Designing an antibody against a rhodanese-like protein

The target is a rhodanese-like domain-containing protein from Bacillota: MNVKDSYYEITYKELLNLRDNKEYILIDIRPRYEYEKGHIQGALSVPQYELINSYNRLNKKKTYIFICQRGRNSRDVAITLMKYGYNTINLYKGMEAVDEYEEESN

The starting antibody Fv, numbered sequentially along each chain: VH: EVQLVESGGGLVQPGGSLRLSCAASGYDLSSDGAHWVRQAPGKGLEWVGYNNHYDGYTNYNEKFKGRFTISSDKSKNTAYLQMNSLRAEDTAVYYCSRLDILELRIYWGQGTLVTVSS VL: DIQMTQSPSSLSASVGDRVTITCRASQAIYYYLAWYQQKPGKAPKLLIYSADDLETGVPSRFSGSGSGTDFTLTISSLQPEDFATYYCQELYTPPYTFGQGTKVEIK

Folding the sequences together gives this model.
Amino acid sequence: MNVKDSYYEITYKELLNLRDNKEYILIDIRPRYEYEKGHIQGALSVPQYELINSYNRLNKKKTYIFICQRGRNSRDVAITLMKYGYNTINLYKGMEAVDEYEEESN
Amino acid sequence: EVQLVESGGGLVQPGGSLRLSCAASGYDLSSDGAHWVRQAPGKGLEWVGYNNHYDGYTNYNEKFKGRFTISSDKSKNTAYLQMNSLRAEDTAVYYCSRLDILELRIYWGQGTLVTVSS
Amino acid sequence: DIQMTQSPSSLSASVGDRVTITCRASQAIYYYLAWYQQKPGKAPKLLIYSADDLETGVPSRFSGSGSGTDFTLTISSLQPEDFATYYCQELYTPPYTFGQGTKVEIK
């Protein structure tokens, strides 16, 4: 089956275990100026408008983890691209999860 | 096929200005933007900057201190490198390139030579 | 800005030799590194992307390895057409910085 039947999310803790594995590509879909203010280390900057206009160039052998500010837009992106046969994961709560993790760790 | 064709190079005197063009085909500059890279004779590759005309985002190599501006024209699918206050050390072949971060690939033009000399 | 340092700056080798070129980043760039070959008067040609993925049409004697900050380009058996200058480039964050280049010359 070439179409993924289920939607996947991960927590920030889980993401930290994956970012050194090149089979997982972390994509920050926020505007570039937000990415420059601070982003998850290892994430590439591909704003949502650019991603949507170019999604057919994604590699179906890789898994993409999408990151937005709150996890809502990236969830919609992940579900949509999954329906087109891509391997996608959403970061639960997006960048807000990073803030929560750092508060708990301090 | 993605193709990038630079033009507008030539001989210019120090202090002068020159505008380079990069005509793109096979992809839409409105989605990915354009990068400029230069190479002085006998030297290595140097990233000049990036502009995405969809959102107006720019990022420039600080070395040029506002002397260079990258822009584009959506209707012509063409990117521009405006170079002002040119110096002898700006003599180089200038390439435009498309960095496709989604495919993790780069496409290069053939380059256009700029010579800054009295 | 991320600084990319290549080593060596130049080397001399014979056809059939194994050649290795290294590239070191000043901070982690994970796997977002490309290798290029450039011959005089030509634009750079992509050889390796994502640190170790071979570009379509590039001979299998070329390989890349490494992650994080330390990367290697290997030519397993040098051919006459491989005498060129090689560059690495980080593709992690702007500005997308190049190494200074490694010139591979005939011995």

Every structure and every change in binding here comes from computation, not experiment.

The first variant puts histidine in place of heavy-chain Asp32 and tryptophan in place of light-chain Tyr32. Predicted affinity holds steady, so the starting design remains the current lead. Histidine escapes repulsion from the target's Glu50 but gives up a salt bridge to Arg57. Tryptophan keeps the contact with target Leu44 and adds Ile25, while losing a hydrogen bond to the Gly42 backbone. Gains and losses may cancel.

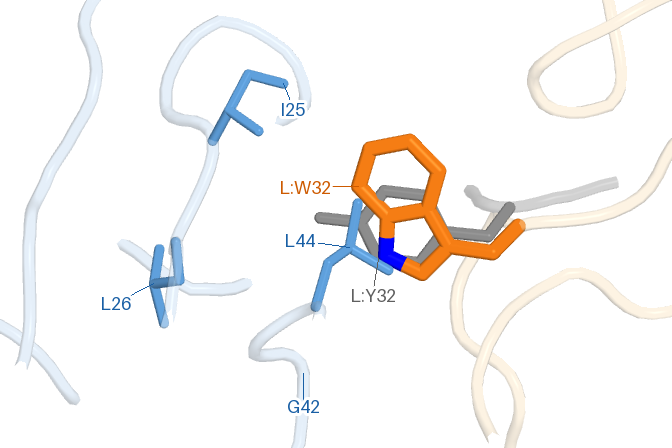
Tryptophan in place of light-chain Tyr32 near target Ile25, Gly42 and Leu44, with the old side chain gray, the new one orange and the target blue. Throughout, dashed lines are the polar contacts of just the one model drawn; the text goes by what most predictions agree on, which may be fewer bonds.

Next come glutamate in place of heavy-chain Asn52 and tyrosine in place of heavy-chain Ile101. The pair is expected to hurt and is dropped. Both new residues bond to the target's Arg32, but the glutamate sits near the like-charged Glu50, and position 101 leaves Leu44. Heavy-chain Asp55 also loses target Tyr49. Those costs apparently outweigh the new bonds.

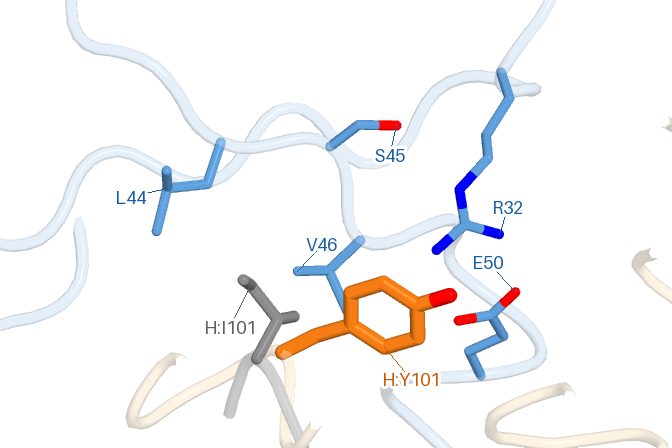
Tyrosine in place of heavy-chain Ile101, with target Arg32, Leu44 and Val46.

With arginine in place of light-chain Tyr32 and glutamate in place of light-chain Asp53, predicted affinity decreases sharply, and we discard the variant. The original residues met the target's Leu44 and Lys22, respectively. A charge beside that leucine could be costly, but the modelled complex is too uncertain to show what happens.

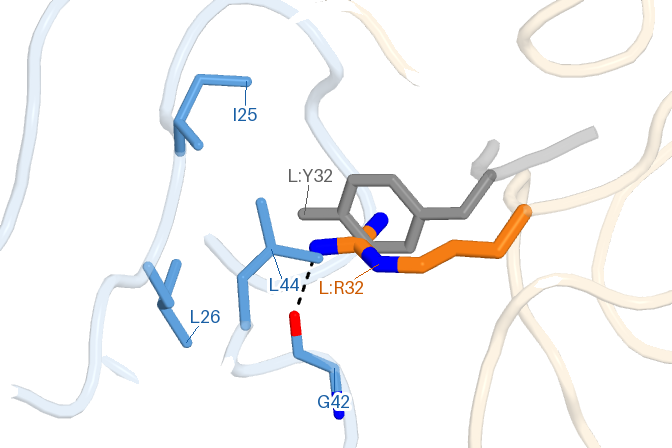
Arginine in place of light-chain Tyr32, with target Ile25, Gly42 and Leu44.

Now take phenylalanine in place of light-chain Tyr31. Predicted affinity increases, making this the current lead. The tyrosine, in CDR-L1, hydrogen-bonded to the backbone of target Asp20. Without the hydroxyl, the ring stays against Lys22 and lies along Asn21 and Ile25, a more hydrophobic setting that probably suits it. Elsewhere, heavy-chain Asn52 gains a hydrogen bond to target Glu50, while light-chain Tyr32 loses its bond to Gly42.

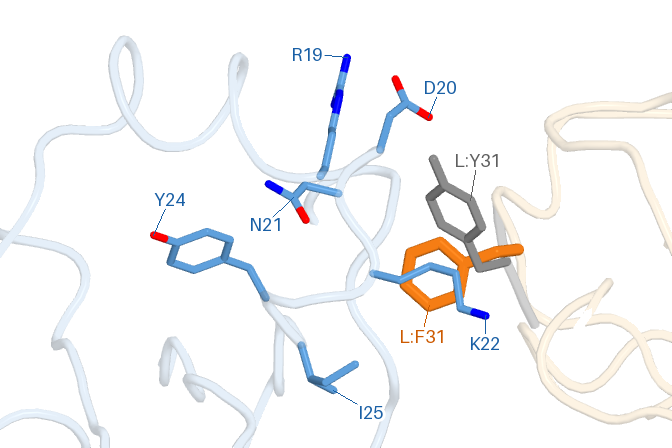
Phenylalanine in place of light-chain Tyr31, with target Asp20, Asn21, Lys22 and Ile25.

Isoleucine in place of heavy-chain Leu104, with glutamine in place of light-chain Thr93, leaves predicted affinity essentially unchanged, and we keep the current lead. Position 104 has no lasting contact either way. Threonine rested against the target's Tyr35, whereas glutamine only grazes it and His39, apparently at little cost.

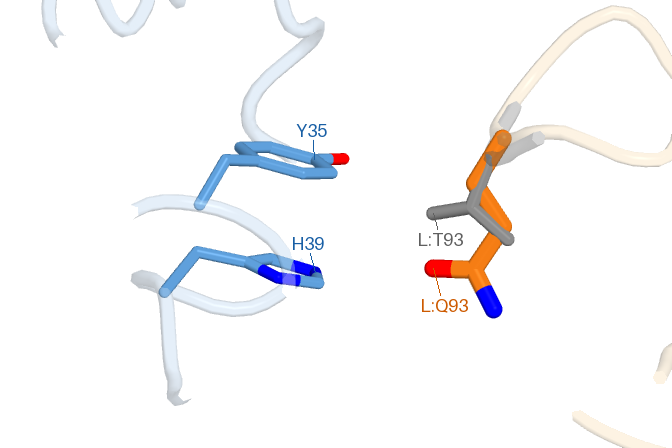
Glutamine in place of light-chain Thr93, with target Tyr35 and His39.

In CDR-H3, we try leucine in place of both heavy-chain Ile101 and Glu103. No real change in affinity is predicted, and neither mutation is kept. Leu101 has only a loose hold on the target's Leu44 and Val46, though new hydrogen bonds elsewhere may compensate. Leu103 leans on target Arg57 as glutamate did, suggesting that this contact needs no charge.

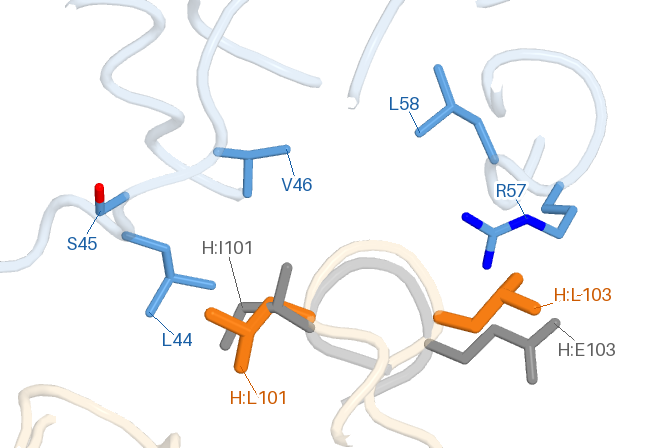
Leucines in place of heavy-chain Ile101 and Glu103, with target Leu44, Val46 and Arg57.

The next variant has leucine in place of heavy-chain Thr58 and phenylalanine in place of light-chain Tyr32. Predicted affinity decreases, so we set it aside. Position 58 stays clear of the target, and phenylalanine meets target Leu44 just as tyrosine did. The contacts do not explain the loss.

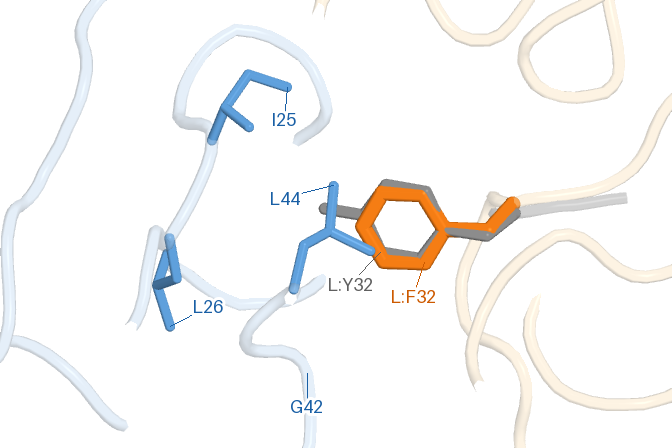
Phenylalanine in place of light-chain Tyr32, with target Ile25, Gly42 and Leu44.

Histidine in place of light-chain Tyr32, together with phenylalanine in place of light-chain Leu91, is expected to hurt, leaving the current lead in place. Histidine still reaches the target's Leu44, and position 91 only brushes it, before and after. A smaller, more polar ring may cover that leucine less well, though either mutation could be responsible.

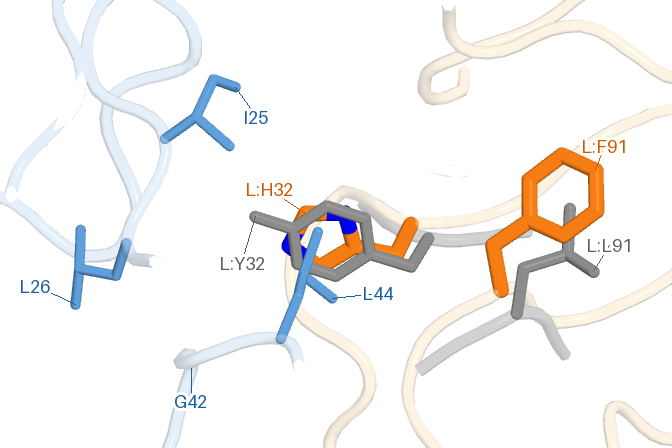
Histidine and phenylalanine in place of light-chain Tyr32 and Leu91, with target Ile25 and Leu44.

With aspartate in place of heavy-chain Tyr54 and glutamine in place of light-chain Tyr92, predicted affinity stays level, and the current lead stands. Aspartate largely gives up the contact with target Tyr49. Glutamine remains against target Gly42, trading tyrosine's hydrogen bonds to His39 and Gly42 for backbone-mediated ones with Tyr35 and Ala43. A different polar side chain seems able to serve here.

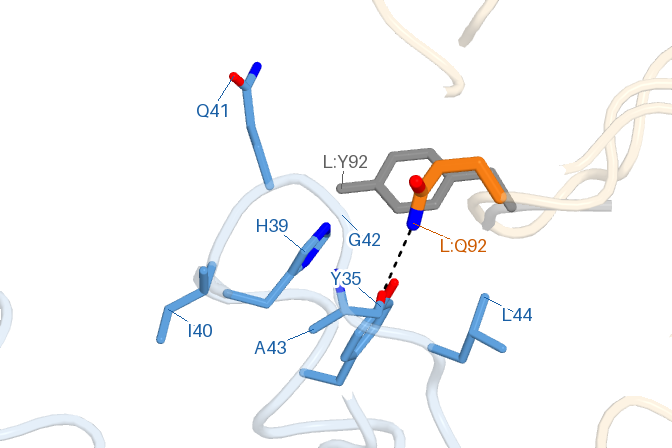
Glutamine in place of light-chain Tyr92, with target Tyr35, His39, Gly42 and Ala43.

Then comes glycine in place of light-chain Tyr32, on its own. Predicted affinity decreases, and the tyrosine stays. With no side chain, the position loses target Leu44, and neighboring light-chain Phe31 slips off target Ile25. The ring probably both covers the leucine and supports its neighbor.

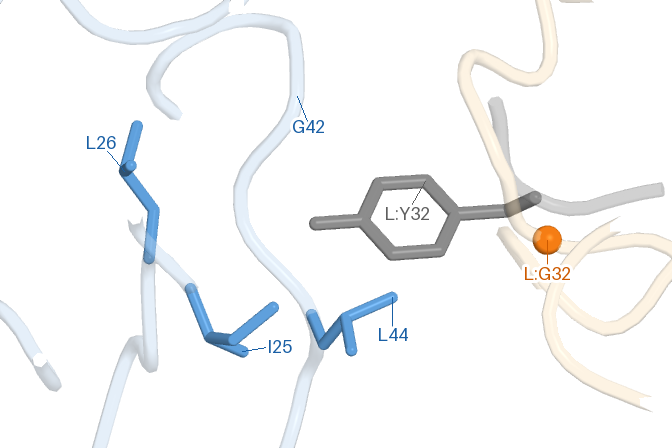
Glycine in place of light-chain Tyr32, with target Ile25 and Leu44.

Aspartate in place of heavy-chain Arg98, with phenylalanine in place of light-chain Tyr30, is expected to help, and both join the current lead. Arg98 sat near the target's Arg57, positive against positive. Aspartate makes no steady contact but removes that repulsion, and heavy-chain Leu102 now settles against Arg57. Phe30 keeps tyrosine's contacts with target Arg19, Gln41 and Gly42, losing Asp20. Charge relief is a plausible explanation, but neither mutation is tested alone.

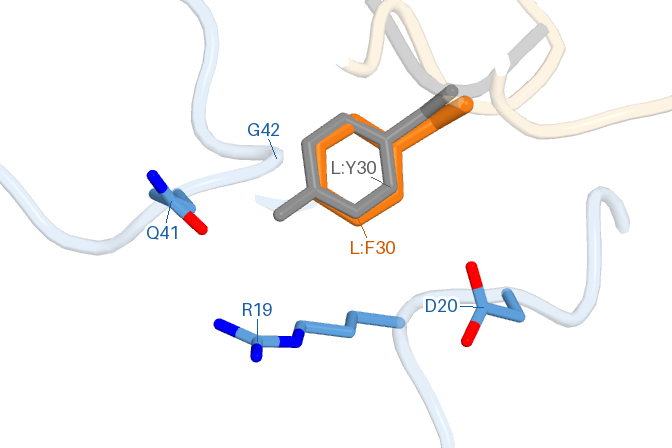
Phenylalanine in place of light-chain Tyr30, with target Arg19, Asp20, Gln41 and Gly42.

Next we put histidine in place of heavy-chain Tyr54 and tryptophan in place of light-chain Tyr92. Predicted affinity decreases steeply, and both are dropped. In the current lead, Tyr54 lies against target Glu50 and Asn53, and Tyr92 bonds to the Gly42 backbone. Tryptophan may be too bulky there, but with no reliable model of the complex, that remains a guess.

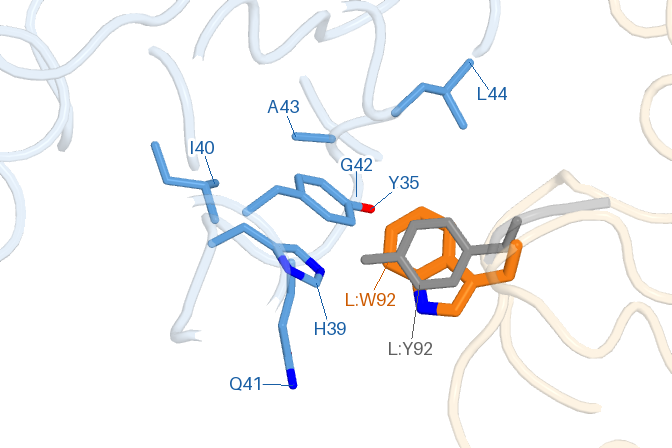
Tryptophan in place of light-chain Tyr92, laid onto the earlier design's pose, with target His39, Gln41 and Gly42.

Threonine in place of heavy-chain Ser31, with phenylalanine in place of light-chain Tyr92, is expected to hurt badly, so neither is retained. Serine sat against the target's Glu50, which threonine only skims. Phenylalanine touches target Gly42 and Leu44 but has no hydroxyl to bond to the backbone, and light-chain Thr93 loses target Tyr35. Since glutamine is tolerated at 92, the missing hydrogen bond is a reasonable suspect, though threonine may contribute.

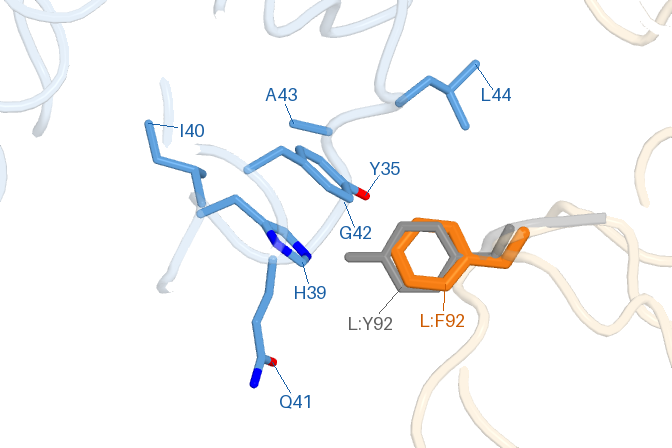
Phenylalanine in place of light-chain Tyr92, with target Tyr35, Gly42 and Leu44.

Now consider proline in place of heavy-chain Ser31 and leucine in place of light-chain Thr93. Predicted affinity increases, and this becomes the current lead. Proline keeps the contact with target Glu50, adds Arg57 and may stiffen CDR-H1. Leucine offers the target's Tyr35 a more hydrophobic partner than threonine did. Either or both could account for the gain.

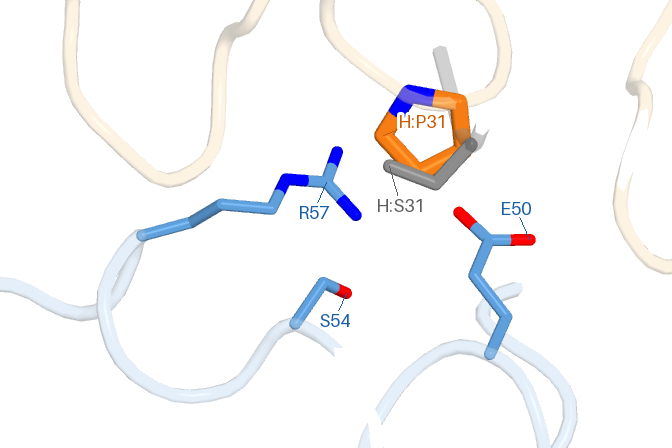
Proline in place of heavy-chain Ser31, with target Glu50, Ser54 and Arg57.

With aspartate in place of heavy-chain Pro31 and leucine in place of heavy-chain Tyr54, predicted affinity decreases, and we keep the current lead. Aspartate loses the target's Arg57 and brings a negative charge up to Glu50. Leucine still touches Glu50 and Asn53, but loses Tyr49 and the hydrogen bond to the Asn53 backbone. Repulsion and lost contacts may both count.

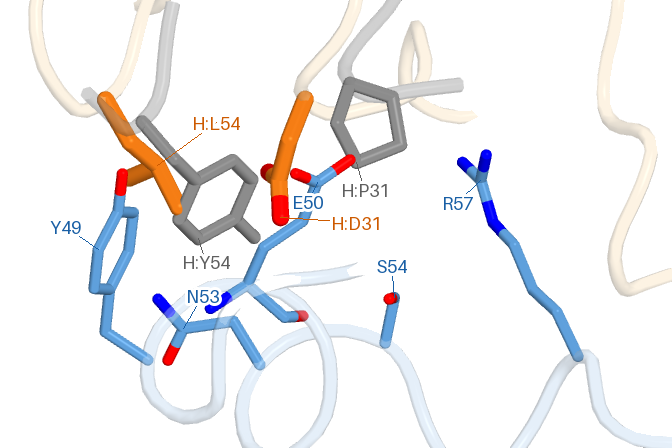
Aspartate and leucine in place of heavy-chain Pro31 and Tyr54, with target Tyr49, Glu50, Asn53 and Arg57.

The best design overall therefore carries heavy-chain Pro31 and Asp98 with light-chain Phe30, Phe31 and Leu93. Its interface is confidently modelled, and its predicted affinity is far above that of the start.

Its sequence is: VH: EVQLVESGGGLVQPGGSLRLSCAASGYDLSPDGAHWVRQAPGKGLEWVGYNNHYDGYTNYNEKFKGRFTISSDKSKNTAYLQMNSLRAEDTAVYYCSDLDILELRIYWGQGTLVTVSS VL: DIQMTQSPSSLSASVGDRVTITCRASQAIFFYLAWYQQKPGKAPKLLIYSADDLETGVPSRFSGSGSGTDFTLTISSLQPEDFATYYCQELYLPPYTFGQGTKVEIK

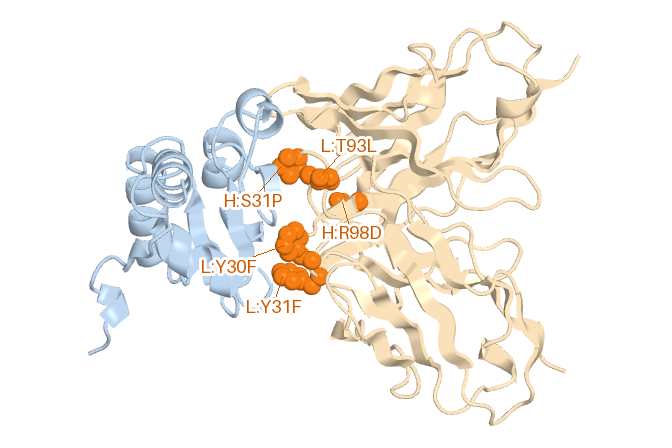
The final complex, with the target pale blue, the antibody pale orange and the side chains that differ from the start as orange spheres.

So what does this target want? In the light chain, the predictions favor an aromatic CDR-L1: phenylalanine at 30 against target Arg19, Gln41 and Gly42, phenylalanine at 31 against Ile25, and tyrosine, or perhaps tryptophan, at 32 over Leu44. Position 92 appears to need a hydrogen-bonding side chain such as tyrosine or glutamine, and leucine at 93 suits target Tyr35. Light-chain Asp52 and Asp53 pair with target Lys22.

In the heavy chain, the favored design has hydrophobic Ile101 and Leu102 against target Leu44, Val46 and Leu58, and tyrosines at 54 and 57 against Tyr49 and Glu36. Its Asp55 and Asp100 form salt bridges to target Arg32 and Arg57, while its uncharged Pro31 and Asn52 meet Glu50.

The predictions argue against shrinking light-chain 32 and, less firmly because those mutations come in pairs, against phenylalanine or arginine there, phenylalanine or tryptophan at light-chain 92, added acids beside target Glu50, and a positive charge beside target Arg57.